# An antibody Fv against a cro/C1-type helix-turn-helix protein

The target is a protein containing a cro/C1-type helix-turn-helix (HTH) domain. Its binding site spans the N-terminus, parts of several helices and the adjoining loops.

Target sequence: MTDLGLYLAKKSINKAEVSRRTGISKSRLSQLSGNDTTKLRADELYLIALAIDANPCELLREICKDLKLLRV

Starting binder, heavy and light variable domains: VH: QVQLVQSGAEVKKPGSSVKVSCKASGGTLDTFVVSWVRQAPGQGLEYLGYIFSNFEFDNYNEKFKGRVTITADKSTSTAYMELSSLRSEDTAVYYCARSDVYSKNGSTYMDVWGQGTMVTVSS VL: DVVMTQSPLSLPVTLGQPASISCRSSQSLQNRNRVNKLNWFQQRPGQSPRRLIYKASNRDSGVPDRFSGSGSGTDFTLKISRVEAEDVGVYYCMQSLTFPYTFGQGTKLEIK

Predicted starting complex, target first:
Amino acid sequence: MTDLGLYLAKKSINKAEVSRRTGISKSRLSQLSGNDTTKLRADELYLIALAIDANPCELLREICKDLKLLRV
Amino acid sequence: QVQLVQSGAEVKKPGSSVKVSCKASGGTLDTFVVSWVRQAPGQGLEYLGYIFSNFEFDNYNEKFKGRVTITADKSTSTAYMELSSLRSEDTAVYYCARSDVYSKNGSTYMDVWGQGTMVTVSS
Amino acid sequence: DVVMTQSPLSLPVTLGQPASISCRSSQSLQNRNRVNKLNWFQQRPGQSPRRLIYKASNRDSGVPDRFSGSGSGTDFTLKISRVEAEDVGVYYCMQSLTFPYTFGQGTKLEIK
């Protein structure tokens, strides 16, 4: 389960409603929620954030919280 | 602190359906992802699917797609797994497990498990 | 599906001695955040599974520090520094990188 999937779980909004408002398919939303190998596009992140009444910058920060720069 | 209590053992005939319940005690399902896993006698663990109870967001293992339905009832803090068209190879212990969506670690993992429900499909 | 392969499948150990369990995946379990999406579970005889390790090396709350996880990519190891009687059971690795999530076959740890 991805960090996006967990974030969506907190917002009490169902998959069908997010799909309807964003134009992102239910199947695509399932892949983004369950598969770390599924690439989240920037436009998808923005639209999902709008559909759940969240700040896109806050969503980005949450899903990227474990990212670290490489050591030289 | 949070406990998951599952419904009792069931004996079923091939072709029938089974519905296993998983009730949260000491909390609600509002903050949890509920996973379902099975274990055939003497075998390893197999993942069936999960549901976000408050978001109605679910995912099913394609091996069981069309036969498995996972639901939740927030008013009773109970999740359900239904498996239809039962076969003898579906004989297993079925477990529910939760992942806390508000965990400080922020990782999805099954940290609390139910006691298991034995489902026997007669051959 | 990602195939998870454990070795050994049976692990007799003497009390107080170290134990080591290997888990290999059919593909890298490292996501784009360089997080290894590998978990370790313990199932004591007659009990439900219990989570030990997440993200390859992080111990869950209440797990004794004699348990440690290591590895990256496709090769992972669970170590018990000194085996105790309560450690008897079956140990499973599980990948949570791609759905469906999959388990290793299990390693049965016994006291000899």
């Amino acid at each position: 389960m991805t960090d996006l999937g967990l974030y969506l779980a907190k917002k009490s909004i169902n998959k069908a409603e997010v799909s309807r408002r964003t134009g992102i398919s239910k199947s695509r939303l399932s892949q983004l929620s369950g598969n770390d190998t599924t690439k989240l596009r920037a436009d998808e992140l923005y639209l999902i954030a709008l559909a759940i009444d969240a700040n896109p910058c806050e969503l980005l920060r949450e899903i990227c919280k474990d990212l670290k720069l490489l050591r030289v | 602190q949070v406990q998951l209590v599952q419904s009792g053992a069931e004996v079923k005939k091939p072709g029938s359906s089974v519905k296993v319940s998983c009730k949260a005690s000491g909390g609600t399902l509002d903050t949890f992802v509920v996973s379902w896993v099975r274990q055939a006698p003497g075998q390893g663990l197999e993942y069936l699917g999960y549901i976000f109870s408050n978001f109605e967001f679910d995912n099913y293992n394609e091996k069981f797609k069309g036969r498995v339905t996972i639901t939740a009832d927030k008013s009773t803090s109970t999740a359900y797994m239904e498996l239809s068209s039962l076969r003898s190879e579906d004989t297993a212990v079925y477990y529910c497990a939760r992942s806390d969506v508000y965990s400080k670690n922020g990782s999805t993992y099954m940290d609390v498990w139910g006691q298991g429900t034995m489902v026997t499909v007669s051959s | 599906d990602v195939v998870m392969t454990q070795s050994p499948l049976s692990l007799p150990v003497t009390l107080g001695q170290p134990a080591s369990i290997s888990c290999r995946s059919s593909q890298s379990l490292q996501n784009r955040n360089r997080v290894n999406k590998l978990n370790w579970f313990q199932q004591r005889p007659g009990q439900s599974p219990r989570r030990l390790i997440y993200k390859a090396s992080n111990r869950d709350s209440g797990v004794p520090d004699r348990f440690s996880g290591s590895g990256s990519g496709t090769d992972f190891t669970l170590k018990i520094s000194r085996v105790e009687a309560e450690d008897v059971g079956v140990y499973y690795c599980m990948q949570s990188l791609t759905f469906p999530y999959t388990f290793g076959q299990g390693t049965k740890l016994e006291i000899k």

Every structure and binding outcome here is computed, not measured. Binder residues carry H: or L: for the heavy or light chain, and target residues have no prefix. Numbering runs sequentially along each chain. Each mutant is compared with the baseline, the best design so far.

## Heavy-chain aromatics and the light-chain loops

If H:Tyr50→Met and L:Asn33→Asp went into the binder, would the complex be more or less stable?

Less stable, by prediction, so both are dropped. In the baseline, H:Tyr50 rests against Met1 and L:Asn33 against Leu67. The mutant has no reliable pose, so losing the ring and adding a charge are both only possible causes.

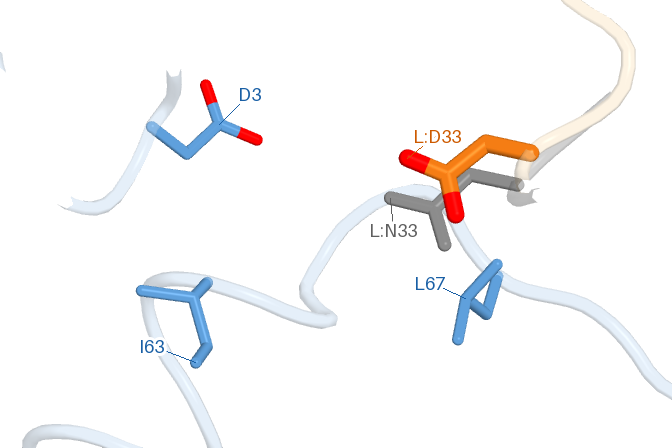
L:Asn33→Asp near Asp3, Ile63 and Leu67, with the old side chain gray, the new one orange and target residues blue. Throughout, dashed lines are the polar contacts of just the one model drawn; some don't hold up in repeat predictions, and the text doesn't count them.

How would binding shift if the binder took on H:Phe55→Tyr and H:Thr108→Arg?

It is not expected to shift, and the baseline stays. H:Phe55, in CDR-H2, nestles among Leu8, Ile13, Asn14, Lys15 and Val18, while H:Thr108 touches Leu6. The new side chains cannot be placed with confidence, and their effects could be small or could cancel.

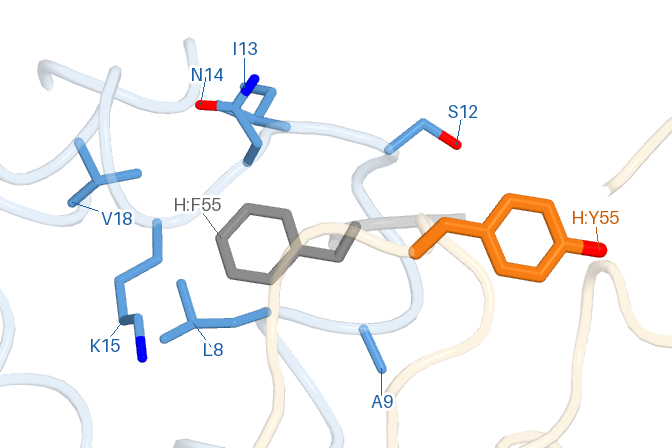
H:Phe55→Tyr laid onto the baseline pose, near Leu8, Ile13, Asn14, Lys15 and Val18.

Would H:Phe52→Leu with L:Asn33→Arg be a gain or a loss for binding?

Neither one, as modelled, and the swaps are set aside. H:Phe52 covers Met1, Gly5 and Ala9, and leucine keeps its hydrophobic character. Arginine puts a long, charged side chain where L:Asn33 meets Leu67. The pose is too uncertain to explain the flat result.

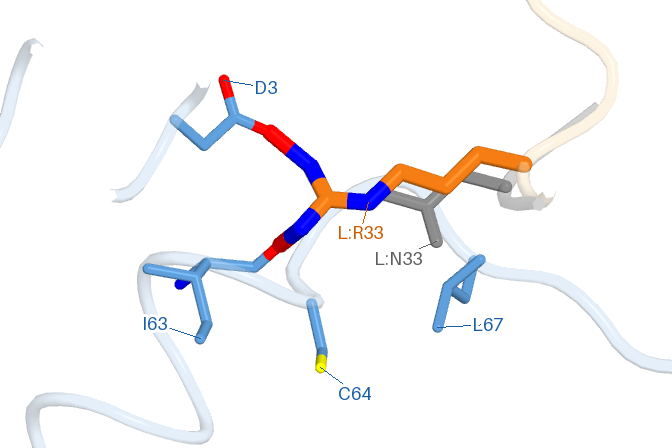
L:Asn33→Arg near Asp3, Ile63, Cys64 and Leu67.

Does L:Asn31→Tyr with L:Lys37→Tyr raise binding?

It doesn't; predicted binding falls, so neither is kept. Both original CDR-L1 residues engage Asp36, L:Asn31 through a hydrogen bond and L:Lys37 through a salt bridge. The lysine also hydrogen-bonds to the Met1 backbone. The mutant's pose is uncertain, but two bulky, neutral rings plausibly suit this acidic spot poorly.

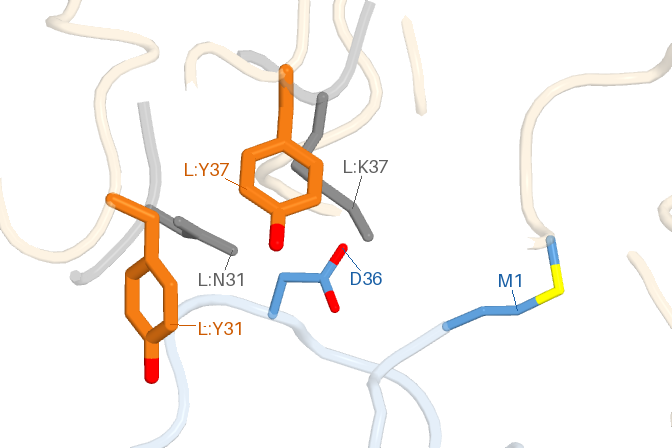
L:Lys37→Tyr and L:Asn31→Tyr near Met1 and Asp36.

With H:Tyr102→Asn and L:Tyr101→Ile, would the complex be more or less stable?

It is predicted to be less stable, and the baseline stands. H:Tyr102 in CDR-H3 lies against Lys10, while L:Tyr101 in CDR-L3 hydrogen-bonds to the backbones of Met1 and Gly34. Asparagine offers less surface, and isoleucine's side chain cannot make those bonds. Without a dependable pose, either could be responsible.

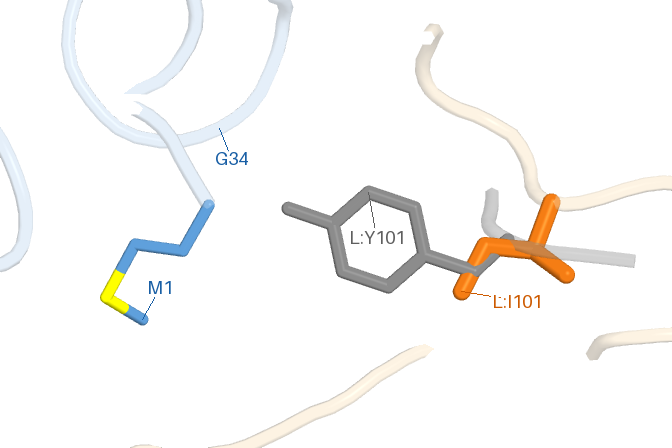
L:Tyr101→Ile near Met1 and Gly34.

How would binding respond to H:Phe55→Tyr and L:Tyr101→Phe?

It is expected to weaken, so both are discarded. Phenylalanine keeps the ring of L:Tyr101 but lacks the hydroxyl for bonding to Met1 and Gly34. Since H:Phe55→Tyr is tolerated in an earlier pair, suspicion falls on that missing hydroxyl, though no reliable structure confirms it.

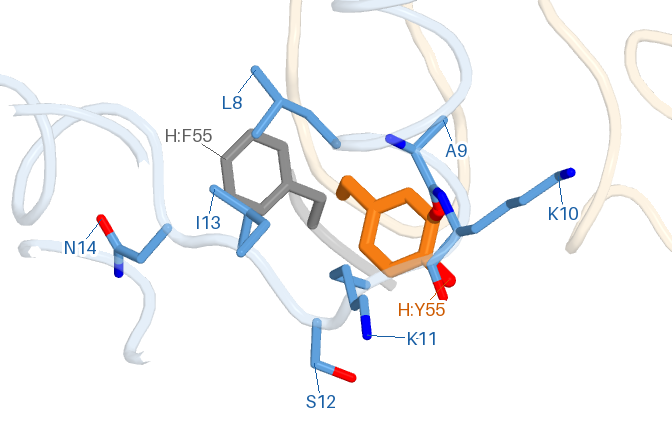
H:Phe55→Tyr near the target stretch from Leu8 to Asn14.

## CDR-H2 around Lys15, with light-chain positions

Would H:Phe55→Tyr with H:Phe57→Asp be a gain or a loss?

A large predicted gain, and both swaps enter the baseline. H:Phe57 lies across Lys15, Leu29, Ser30 and Ser33, a mostly polar patch. Aspartate instead forms a salt bridge with Lys15 and a hydrogen bond with Ser30, which looks like a better chemical match.

H:Tyr55 stays against Leu8, Asn14 and Lys15, and its backbone now bonds to that of Lys15, while H:Asp58 loses its backbone bond to that lysine. H:Phe52 also reaches Ser33, and H:Glu56 reaches Asn14. Tyrosine brings no gain in its earlier pairings, which points to the aspartate or the combination, but neither swap is tested alone.

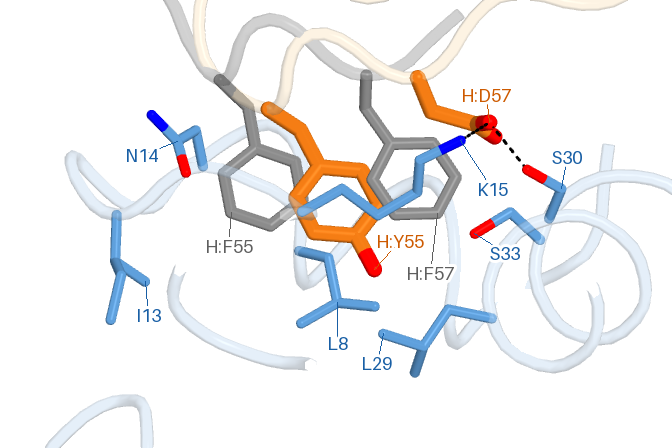
H:Phe55→Tyr and H:Phe57→Asp near Leu8, Asn14, Lys15, Ser30 and Ser33.

Does H:Tyr55→Phe with L:Phe99→Gly raise binding?

It doesn't; predicted binding drops sharply, and the pair is rejected. The first swap removes a hydroxyl from the ring beside Leu8, Asn14 and Lys15. L:Phe99 bonds to Asn35 through its backbone, which glycine could also do, but glycine may loosen CDR-L3. The mutant cannot be placed well enough to tell.

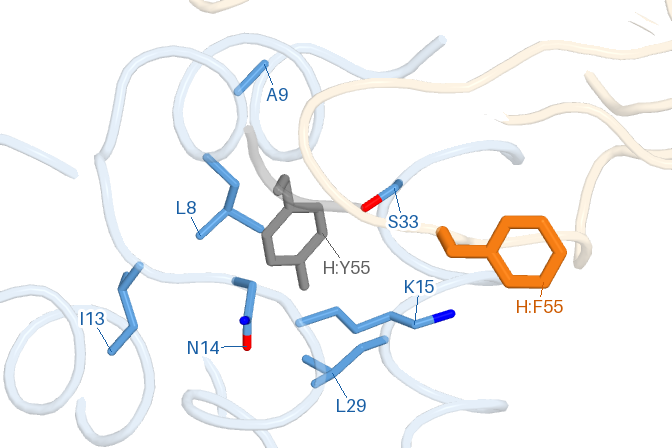
H:Tyr55→Phe laid onto the baseline pose, near Leu8, Ile13, Asn14 and Lys15.

If H:Asp57→Tyr and L:Arg34→Met went in, would the complex be more or less stable?

Far less stable, as computed, so the baseline holds. Tyrosine cannot replace the salt bridge from H:Asp57 to Lys15, and methionine removes the charge from a residue resting on Leu70. The pose is unresolved, but the result fits a preference for an acid beside Lys15.

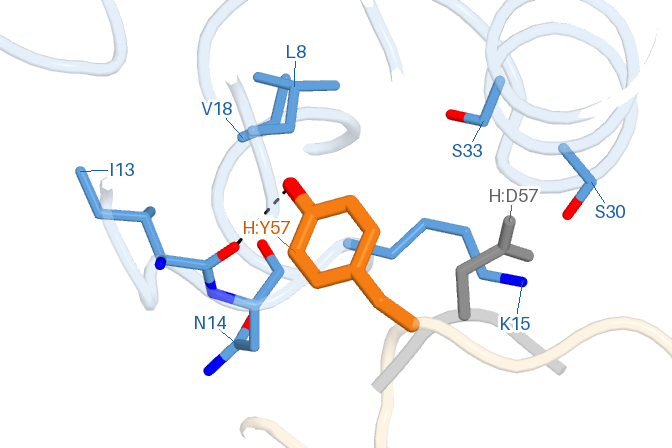
H:Asp57→Tyr near Lys15, Val18, Ser30 and Ser33.

How would binding shift with H:Tyr55→Arg and L:Leu97→Phe?

It is predicted to weaken, and neither is kept. L:Phe97 preserves the leucine's contacts with Asp36 and Thr37, including the backbone bond to Asp36. H:Arg55, however, gives up Leu8, Asn14 and Lys15 and finds no lasting partner. H:Asp57 also loses Ser30, and H:Phe52 loses Ser33. A flexible, positive side chain probably fits badly near Lys15.

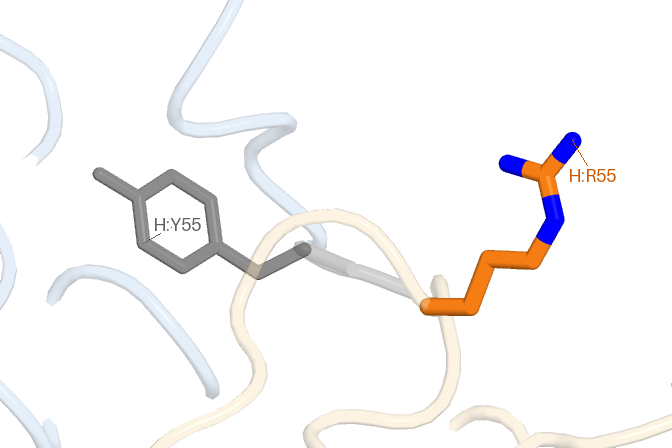
H:Tyr55→Arg with the old binder laid onto the new pose and no target residue close enough to draw.

Would H:Tyr55→Phe with L:Arg32→Thr be a gain or a loss?

A predicted loss, leaving the baseline unchanged. H:Phe55 retains the tyrosine's contacts and adds Val18. L:Thr32 gives up the arginine's contact with Lys39 and only grazes Asp36 and Leu67, while L:Tyr101 stops packing against Met1. Both mutants that restore H:Phe55 fare worse, hinting that tyrosine is preferred, although its contacts do not show why.

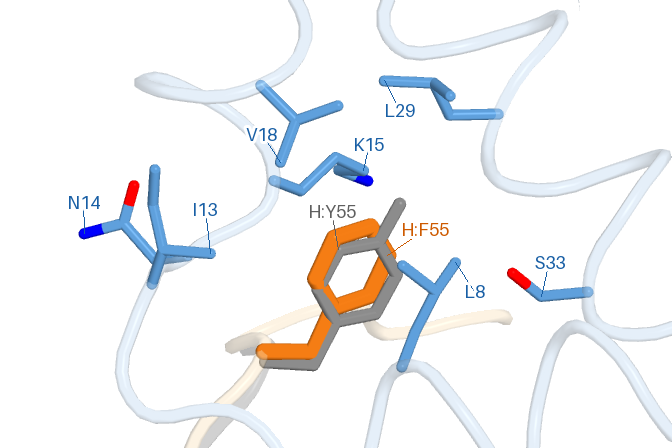
H:Tyr55→Phe near Leu8, Asn14, Lys15 and Val18.

## The N-terminal helix and neighbouring loops

Does H:Phe52→Ala with L:Thr98→Gln raise binding?

It does, by prediction, and both join the baseline. H:Phe52 touches Met1, Gly5, Ala9 and Ser33, whereas alanine merely brushes Ala9. The longer L:Gln98 hydrogen-bonds to Thr37, where threonine bonds to Asn35. H:Tyr55 gains Val18, though H:Tyr109 and L:Tyr101 lose packing against Met1. Removing the ring may let CDR-H2 settle, or the new hydrogen bond may outweigh the lost surface.

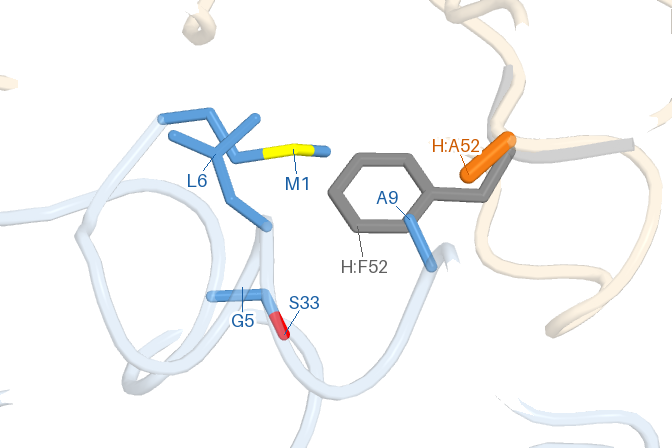
H:Phe52→Ala near Met1, Gly5, Leu6, Ala9 and Ser33.

Would H:Tyr55→Leu and L:Arg34→Leu make the complex more or less stable?

Much less stable in the prediction, so both are dropped. H:Tyr55 spans Leu8, Asn14, Lys15 and Val18, a surface leucine may be too small to cover. L:Arg34 rests on Leu70 and hydrogen-bonds to the Lys68 backbone, a bond no leucine side chain can make. With no trustworthy pose, the cause remains open.

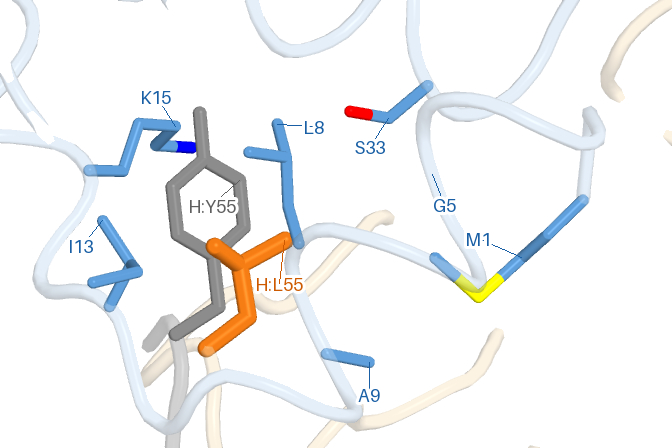
H:Tyr55→Leu near Leu8, Ala9, Ile13 and Lys15.

How would binding shift if the binder took on H:Ala52→Ile and L:Tyr101→Ile?

It is expected to weaken, and the baseline stays. H:Ile52 packs against Met1 and Ala9, more than alanine manages, and H:Asp57, H:Val101 and H:Tyr109 gain contacts too. Yet L:Ile101 loses the bonds to Met1 and Gly34, L:Lys37 its bond to Met1, and L:Gln98 its bond to Thr37. Every mutant replacing L:Tyr101 fares worse, suggesting that its hydroxyl supports this polar network.

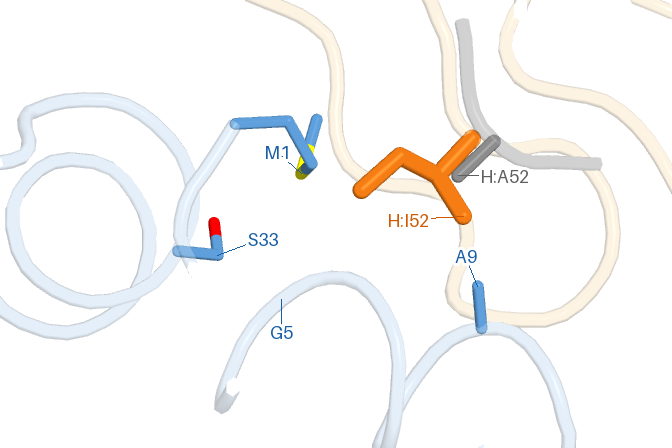
H:Ala52→Ile near Met1, Gly5, Ala9 and Ser33.

Would H:Val101→Pro with L:Arg32→Ser be a gain or a loss?

A predicted gain, and both are carried forward. H:Val101 touches Ala9 and Lys10, while proline touches Leu6 and Lys10 and may stiffen CDR-H3 against the helix. In this baseline L:Arg32 only skims Leu40 and Leu67, and serine likewise skims Lys39 and Leu67. These modest changes do not reveal which swap helps.

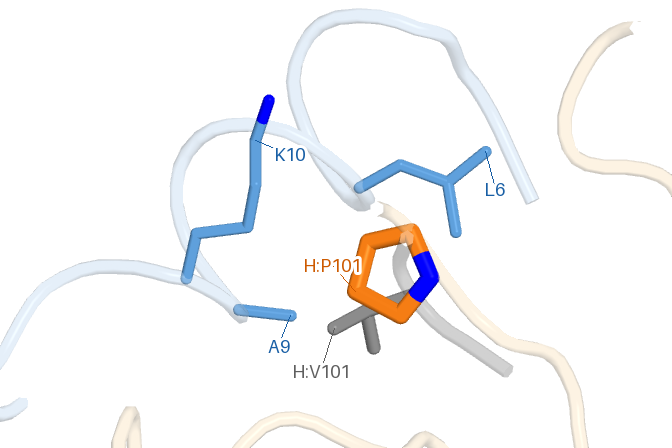
H:Val101→Pro near Leu6, Ala9 and Lys10.

## The CDR-L1 edge, with heavy-chain positions

Does H:Asp57→Thr with L:Ser32→Asp raise binding?

It doesn't; computed binding is lower, so neither stays. H:Thr57 hydrogen-bonds to Lys15 and Ser30 but cannot keep the salt bridge. L:Asp32 gains a salt bridge with Lys39, which serine hardly reaches. Meanwhile H:Tyr102 bonds to the Lys10 backbone, and H:Thr31 loses touch with Lys10. The charge pair at Lys15 seems to be worth more than the one at Lys39.

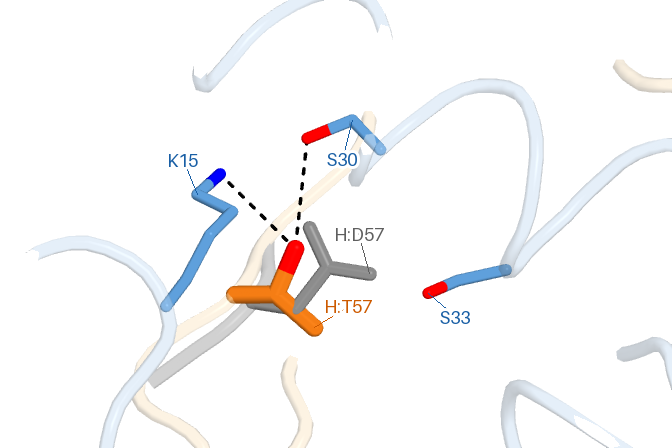
H:Asp57→Thr near Lys15, Ser30 and Ser33.

If H:Tyr109→Leu and L:Arg34→Lys went in, would the complex be more or less stable?

About equally stable, as modelled, and the baseline is retained. H:Tyr109 touches Met1 and bonds to its backbone, while L:Arg34 engages Lys68 and Leu70. Neither replacement keeps a consistent contact. The contacts therefore do not explain the flat outcome, and these interactions may contribute little.

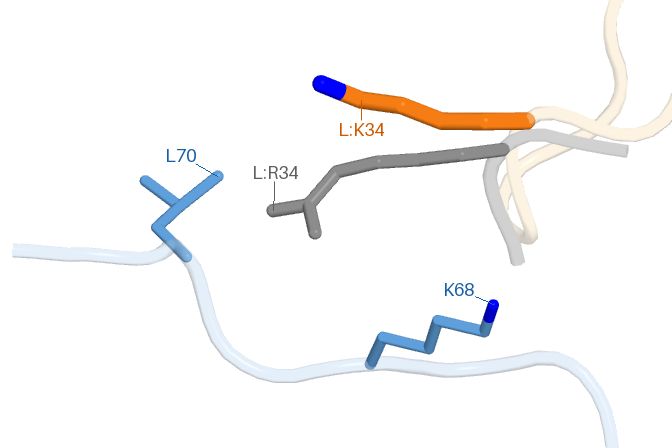
L:Arg34→Lys near Lys68 and Leu70.

## The whole interface

The best design carries H:Phe52→Ala, H:Phe55→Tyr, H:Phe57→Asp, H:Val101→Pro, L:Arg32→Ser and L:Thr98→Gln. It is predicted to bind far better than the starting design, with moderate confidence in the modelled interface.

Final binder: VH: QVQLVQSGAEVKKPGSSVKVSCKASGGTLDTFVVSWVRQAPGQGLEYLGYIASNYEDDNYNEKFKGRVTITADKSTSTAYMELSSLRSEDTAVYYCARSDPYSKNGSTYMDVWGQGTMVTVSS VL: DVVMTQSPLSLPVTLGQPASISCRSSQSLQNSNRVNKLNWFQQRPGQSPRRLIYKASNRDSGVPDRFSGSGSGTDFTLKISRVEAEDVGVYYCMQSLQFPYTFGQGTKLEIK

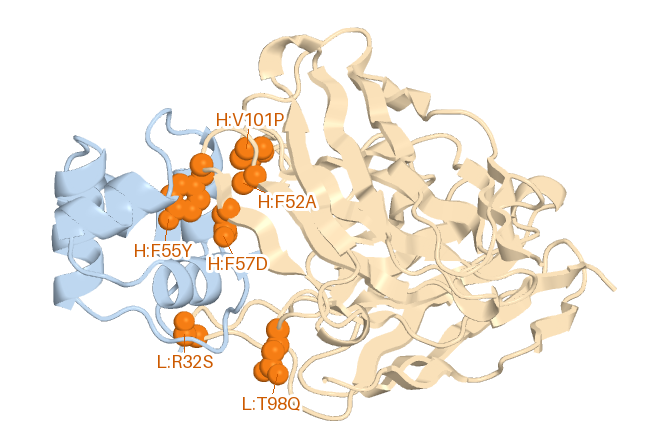
The final complex, with the target pale blue, the binder pale orange and side chains that differ from the start as orange spheres.

Because the swaps come in pairs, preferences at single positions are inferences. In CDR-H2, the predictions favor an acid, H:Asp57, facing Lys15 and Ser30, together with an aromatic ring, H:Tyr55, against Leu8, Asn14, Lys15 and Val18. In the light chain they favor polar partners: the L:Tyr101 hydroxyl for the Met1 and Gly34 backbones, and L:Asn31 and L:Lys37 for Asp36. They also favor the small H:Ala52 paired with the hydrogen-bonding L:Gln98, and the rigid H:Pro101 paired with the short L:Ser32.

The predictions argue against removing the charge of H:Asp57, putting arginine or leucine in place of H:Tyr55, stripping the hydroxyl from L:Tyr101, or facing Asp36 with bulky rings. Hydrophobic replacements for L:Arg34 and glycine in place of L:Phe99 appear only in mutants with large predicted losses, so they too are best avoided.